Tuning a minibinder against a LacI family regulator

The starting design was a 64-residue minibinder with three helices, modelled against a LacI family DNA-binding transcriptional regulator from Pseudonocardiaceae.

Target: MVPTIRTDHTRPVAEVLGHLLDLGHRRIARVSGPTPLLHTQARTAALLEGCTAASIKPTIVEGDYSEEAGAKLTAALLRQPEPPTAILYDNDVMAVAGLAAAAELDIAVPDQLSLVAWDDSTLCRLASPALTTMSVDVHEFGLTVAESVLERIDGVPVTPRWSPTARYIPRGTTAPPPIQASSTRGPR

Starting design: LSRRYSRRERRALRRQLRREIVRSVRTGEYDRLNEIAVIGGAEPPHDFTPEQYQALADGLLEVL

The two are predicted to dock like this:
Amino acid sequence: MVPTIRTDHTRPVAEVLGHLLDLGHRRIARVSGPTPLLHTQARTAALLEGCTAASIKPTIVEGDYSEEAGAKLTAALLRQPEPPTAILYDNDVMAVAGLAAAAELDIAVPDQLSLVAWDDSTLCRLASPALTTMSVDVHEFGLTVAESVLERIDGVPVTPRWSPTARYIPRGTTAPPPIQASSTRGPR
Amino acid sequence: LSRRYSRRERRALRRQLRREIVRSVRTGEYDRLNEIAVIGGAEPPHDFTPEQYQALADGLLEVL
Repeated sequence: MVPTIRTDHTRPVAEVLGHLLDLGHRRIARVSGPTPLLHTQARTAALLEGCTAASIKPTIVEGDYSEEAGAKLTAALLRQPEPPTAILYDNDVMAVAGLAAAAELDIAVPDQLSLVAWDDSTLCRLASPALTTMSVDVHEFGLTVAESVLERIDGVPVTPRWSPTARYIPRGTTAPPPIQASSTRGPR
Repeated sequence: LSRRYSRRERRALRRQLRREIVRSVRTGEYDRLNEIAVIGGAEPPHDFTPEQYQALADGLLEVL
């Protein structure tokens, strides 16, 4: 009933949210993966819990991990009357597309908009600026899975294990939000 | 759990898993890697990047 390799989805979301709050962000959005996925639901629940504790409401929009979704949803968020100052993406492809969409709208990253990708990849490292990410040690995850698979093949009791926890890797796409000045809230 | 496989059968299963892992990363068809994670008792990693699937495969092959 309980999975033998458990994943803590709450701590990594709390970590990235904590970093954004410490920088001063309060208008935070998330471009999520597909909502039927358990890890999408867990990350959504964790983000809502943390934002409630901080007395903020995030804007969450459902993506599908694609470049097209990343570009379209980012543009839609940034065209709102009170756009987010930080956007979390559930994967690297959508985040890179979001960075390109921000550039098309003449929105400076990180000075006007912070972006964070879930998953670290060559795309994130080669982006300009390089993307801040939440990174999981997937090689270690593979070792963990294989040890459990061998126990099952050998017919021995399966050891309870934890998946590696995602870690915040700051790069060039996160910064404090712009200082709000009177009469500046009209997008042009 | 009691043992269900002979020594020969266990070796064959490990070889089959290794071949499936290599094929999955070679072809870019990652469904089998997701299934192996579930067999191991983990949540399926539905959208790892290709780099992440290679890392998963490398970790699996190091042990299996």

All structures and outcomes here were computed, and no affinity was measured.

The binder's first helix sat against target L150, I153 and D154, at the end of a long helix. Its third helix followed that same target helix from V138 to L150, while its second reached target F141, S148 and R152. The loop between the second and third helices made backbone hydrogen bonds with target T4 and I5, then passed target L37, H39 and Y65. This design was the first baseline, meaning the best design so far, on which each trial was built and against which it was judged.

Trial 1, G40F/A55R, was predicted to leave binding about unchanged. The new phenylalanine nestled among target I5, S148, V149, R152 and V158 and took over binder G41's backbone bonds to target T4 and I5, but backbone bonds to target S148 and R152 disappeared. Binder R55 hydrogen-bonded to the backbone of target D120 while bringing positive charge near target R125. Gains and losses may have cancelled, and neither substitution was kept.

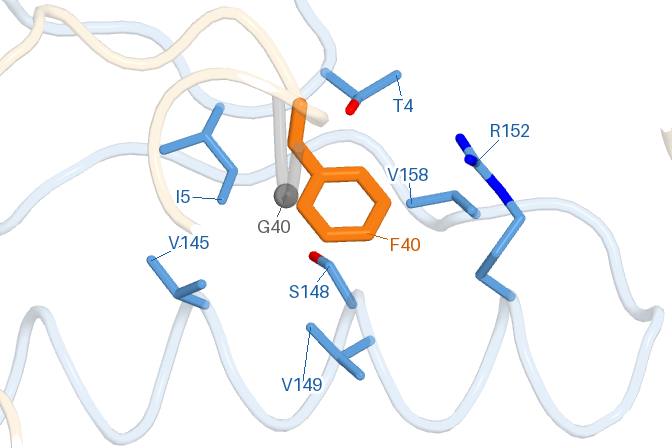
G40F near target T4, I5, S148 and R152, with the old residue gray, the new side chain orange and target residues blue. Dashes in these pictures mark polar contacts in a single prediction; only those that persist from model to model count as bonds in the text.

Trial 2, A37V/A55E, was predicted to bind more tightly. Valine met target F141 as alanine had, offering the ring more nonpolar surface. Glutamate kept the contact with target V138 but not H139. Elsewhere, binder E43 gained a hydrogen bond to the backbone of target L38, while binder H46 and E62 lost interactions with target H39. Neither substitution could be credited alone, and both entered the baseline.

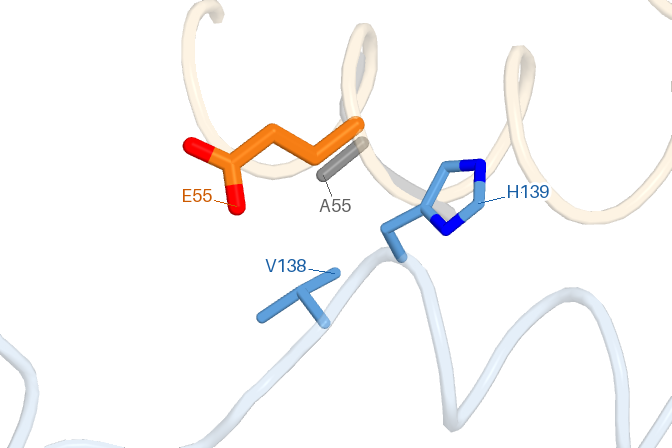
A55E beside target V138 and H139.

In trial 3, N34I was predicted to be harmless. Neither asparagine nor isoleucine made lasting contact from this second-helix position, so the added hydrophobic surface presumably had no partner on the target. Binder H46 and E62 regained their interactions with target H39, and binder E43 lost its bond to target L38. The baseline stood.

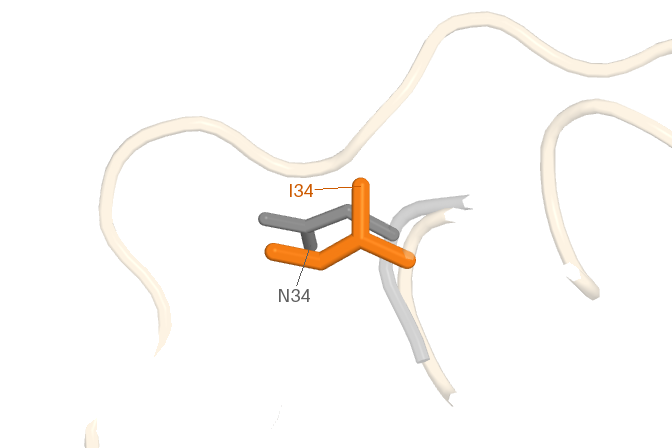
N34I, with no target residue near enough to be drawn.

Trial 4, I36A/T49Y, made little difference to predicted binding. Binder position 36 only grazed target V145 and V149 with either side chain. In the loop, tyrosine lay against target D92 and S121, where threonine had merely brushed D92. The extra contact with this polar patch brought the pair no net advantage, and it was not retained.

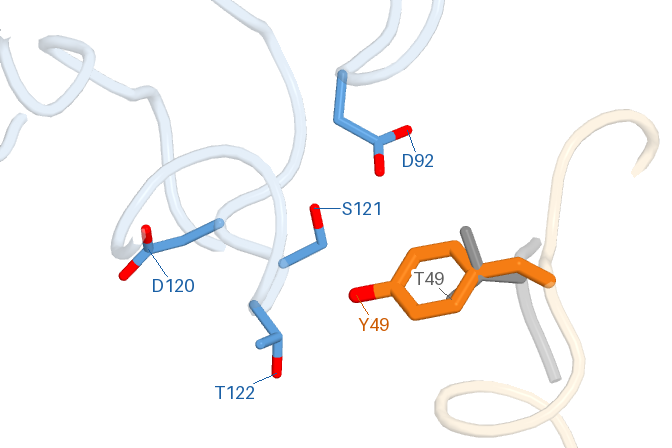
T49Y beside target D92, D120, S121 and T122.

L13V, in trial 5, was predicted to be neutral. The shorter valine still reached target I153 from the first helix, suggesting that either aliphatic side chain could supply this hydrophobic contact. The baseline kept leucine.

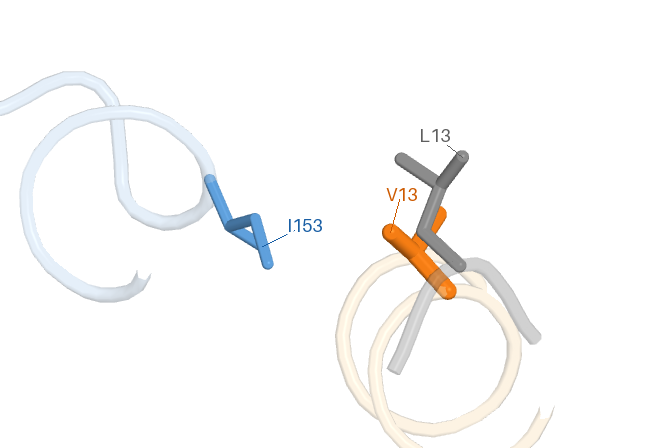
L13V next to target I153.

Trial 6, L60H/L64F, was predicted to bind far more weakly. Binder L60 had covered target G142, V145 and A146, and binder L64 had rested on target A146, V149 and L150. The variant could not be placed reliably, so its contacts were unknown. A polar histidine may have been a poor match for this nonpolar surface, or a rigid phenylalanine may have fitted badly, but the trial could not separate them. Both leucines stayed.

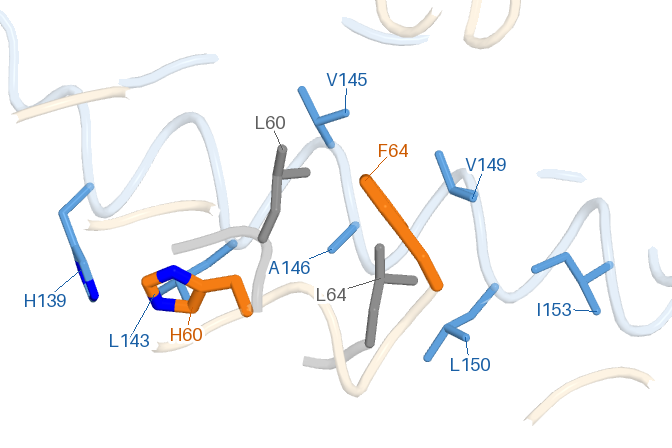
L60H/L64F laid onto the earlier design's pose, near target V145, A146, V149 and L150.

For trial 7, R14T/E51V, predicted binding was about the same. Arginine had leaned on target L150, which threonine hardly reached. Valine gave up the glutamate's hydrogen bonds to target T122 and its salt bridge with target R125. Such polar interactions compete with water, which may explain why the pair cost so little. The baseline was unchanged.

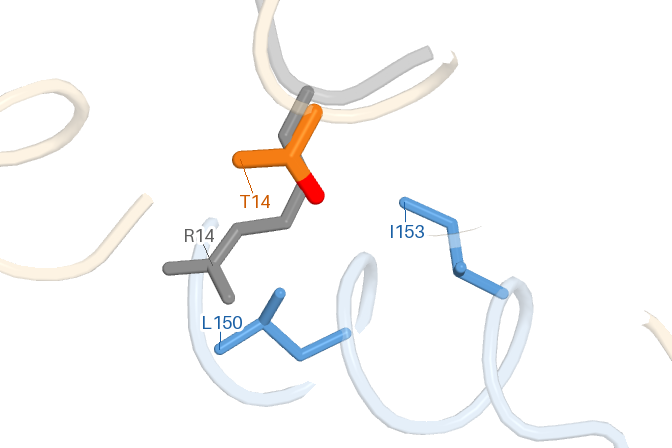
R14T near target L150 and I153.

Trial 8, V63Y, was predicted to be harmless. Tyrosine preserved valine's contacts with target L143, A146 and E147 but lost the one with L150. The end of the third helix apparently had room for a ring without profiting from it, and valine remained.

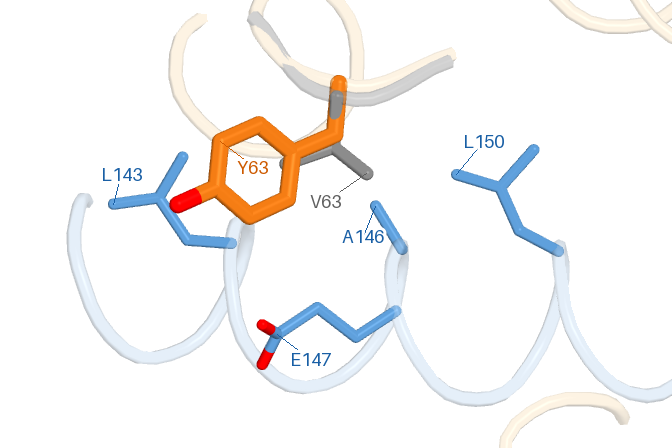
V63Y alongside target L143, A146, E147 and L150.

In trial 9, G41S was predicted to be harmful. Serine retained the loop's backbone bonds to target T4 and I5 and added hydrogen bonding and packing with T4. However, binder G40 lost its backbone bond to target S148, and binder E43 its bond to target L38. Serine's new interactions may have pulled the neighbouring backbone out of position, although the contacts did not settle the cause. Glycine was kept.

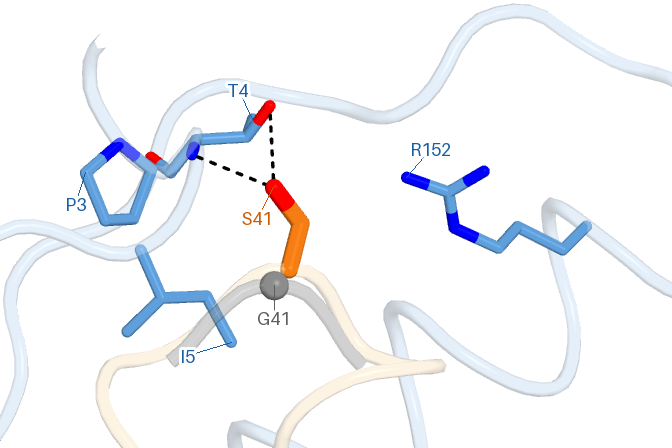
G41S among target P3, T4, I5 and R152.

Trial 10, V37I/F48P, was predicted to bind more weakly. Isoleucine still touched target F141, but proline lost the phenylalanine's contact with target V138, and neighbouring binder D47 came away from target Y65. Proline both removes an aromatic surface and constrains the backbone, so it could have reshaped the loop, though the bulkier isoleucine could also have contributed. Neither was carried forward.

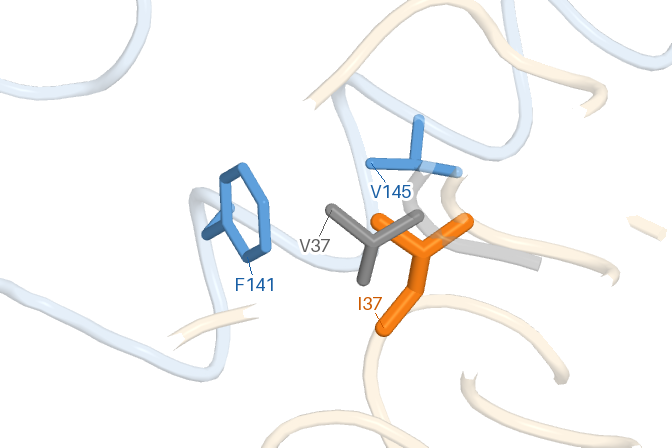
V37I beside target F141 and V145.

L1M, in trial 11, had no appreciable effect on predicted binding. Methionine reached target P157, whereas leucine had held no consistent contact. A chain end is often mobile, so a contact there may be worth little. The baseline stood.

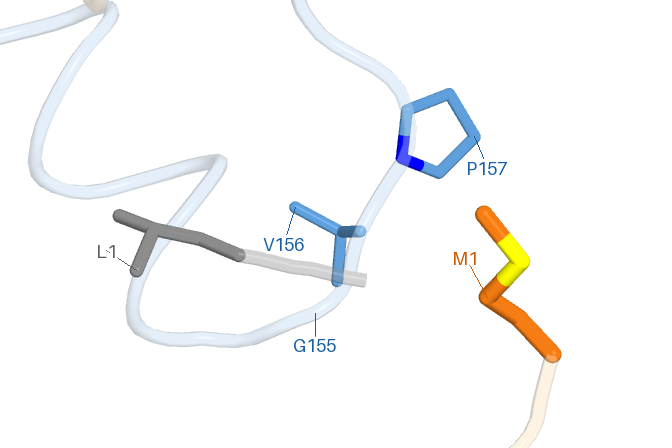
L1M near target G155, V156 and P157, with the old binder laid onto the new pose.

Trial 12, I39D/G41M, was predicted to be harmless. Aspartate preserved the backbone bond to target R152. Methionine maintained the backbone pairing with target T4 and I5 and laid its side chain against target T4, R152 and V158. Position 41 could therefore hold a large residue, at least alongside I39D, which argued against size alone as the trouble with serine. The pair was not adopted.

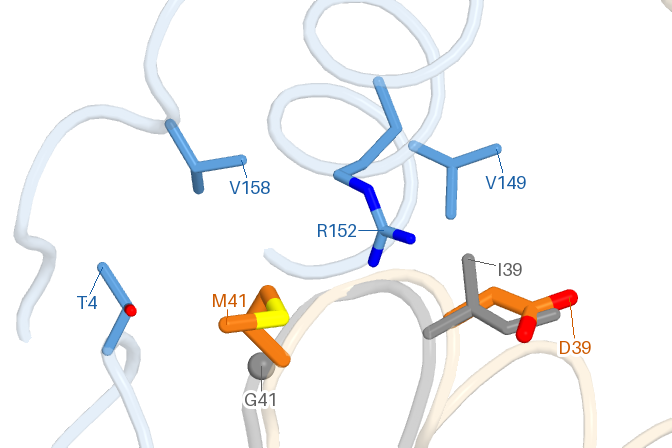
I39D/G41M near target T4, V149, R152 and V158.

With R14M/E55Q, trial 13 was predicted to bind about as tightly as the baseline. Methionine replaced arginine against target L150, and glutamine replaced glutamate against target V138. Both partners are nonpolar, so the carbon portions of these side chains probably mattered more than their charges. Target I153 gained contact with binder Y5 and lost it with binder R10. Neither substitution was kept.

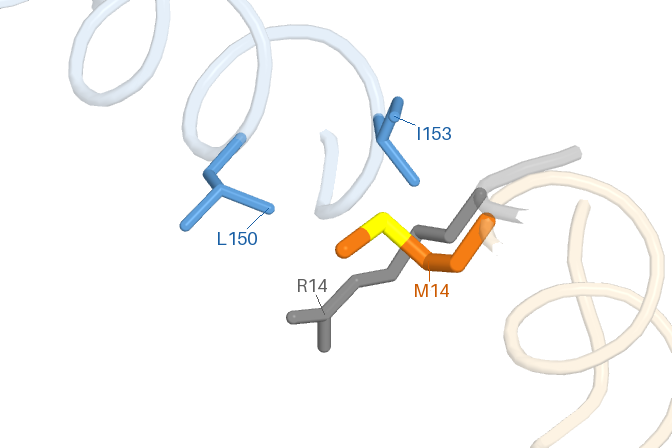
R14M beside target L150 and I153.

Trial 14, E55N, was predicted to be neutral. The shorter, uncharged asparagine touched target V138 just as glutamate had. This suggested that the gain in trial 2 did not depend on a negative charge at position 55. Glutamate stayed in the baseline.

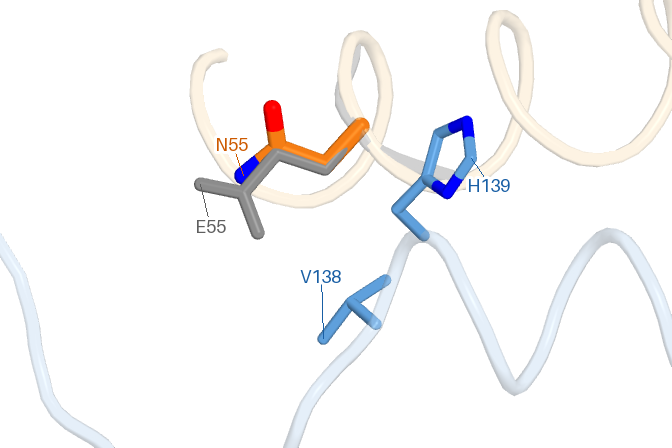
E55N next to target V138 and H139.

In trial 15, R10M/E62K left predicted binding essentially level. Methionine stayed against target I153 and D154 without arginine's salt bridge to D154, and lysine lay on target L143 as glutamate had. Packing survived both the removal and the reversal of a charge, which may explain the tolerance. The baseline did not change.

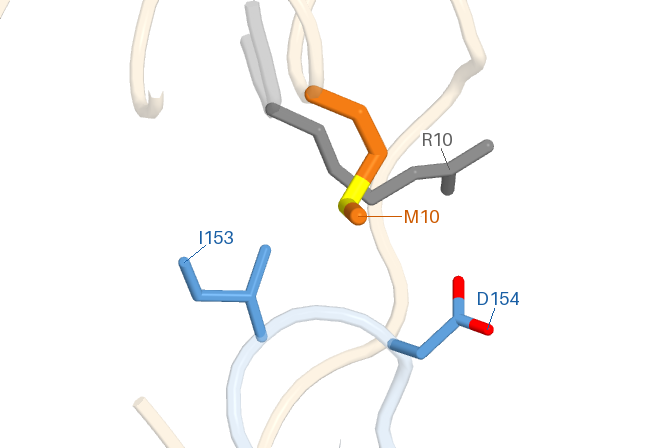
R10M beside target I153 and D154.

Trial 16, Q52L, was predicted to be helpful. In the baseline, this third-helix glutamine had hydrogen-bonded to target D119 and touched both D119 and V138. Leucine gave up the bond and settled against target D119 and S121, while binder E51 gained packing with target S121 and T122. A closer fit along this stretch, perhaps with no amide to strip of water, may have outweighed the lost bond. Q52L joined the baseline.

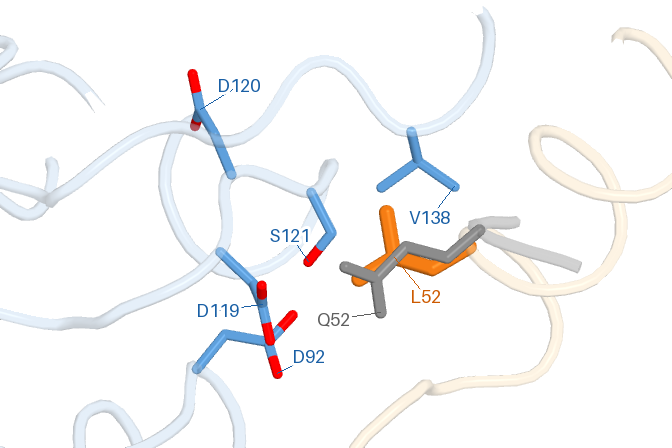
Q52L among target D119, D120, S121 and V138.

Y5L, in trial 17, was predicted to be harmless. Tyrosine and leucine alike only skimmed target I153 from the binder's N-terminal loop, so there was probably little to gain or lose. The substitution was not kept.

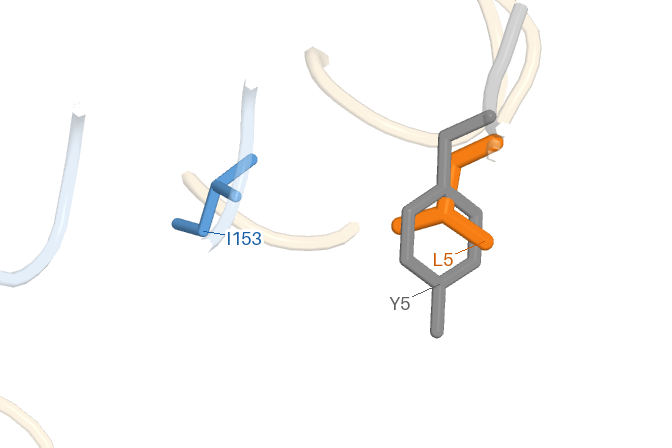
Y5L near target I153.

The best design overall was that of trial 16, carrying A37V/Q52L/A55E. It was predicted to bind far more tightly than the starting design, and its interface was modelled with confidence.

Final design: LSRRYSRRERRALRRQLRREIVRSVRTGEYDRLNEIVVIGGAEPPHDFTPELYQELADGLLEVL

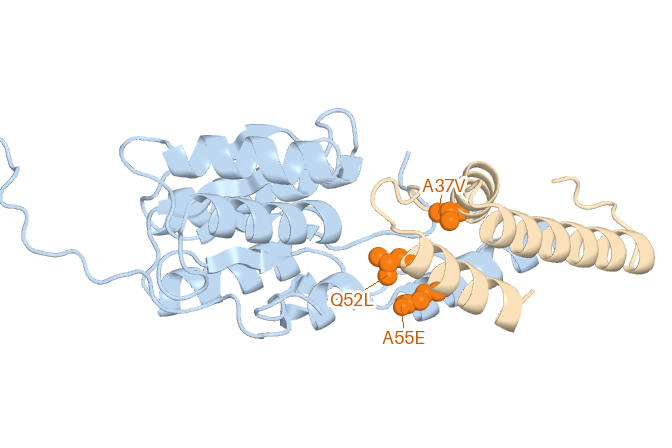
The final complex, with the target pale blue, the binder pale orange and the side chains from A37V/Q52L/A55E as orange spheres.

Taken together, the predictions favored a binder that covered the nonpolar face of the target helix from V138 to I153. Binder L60 and L64 lay along that face, supported by V37 and L56 on target F141 and by binder F48 on target V138. Leucine was preferred to glutamine at binder position 52, even beside polar target D119 and S121. Valine at 37 and glutamate at 55 were favored as a pair, though neutral amides served about as well at 55. Binder positions 39 to 41 worked through their backbone, bonding to target T4, I5, S148 and R152, and glycine sufficed at 40 and 41.

Charges at binder positions 10, 14, 51 and 62 appeared dispensable in the combinations tried, and the substitutions near the N terminus offered little. The changes the predictions advised against were serine at 41, isoleucine at 37 together with proline at 48, and above all the joint replacement of the leucines at 60 and 64 by histidine and phenylalanine.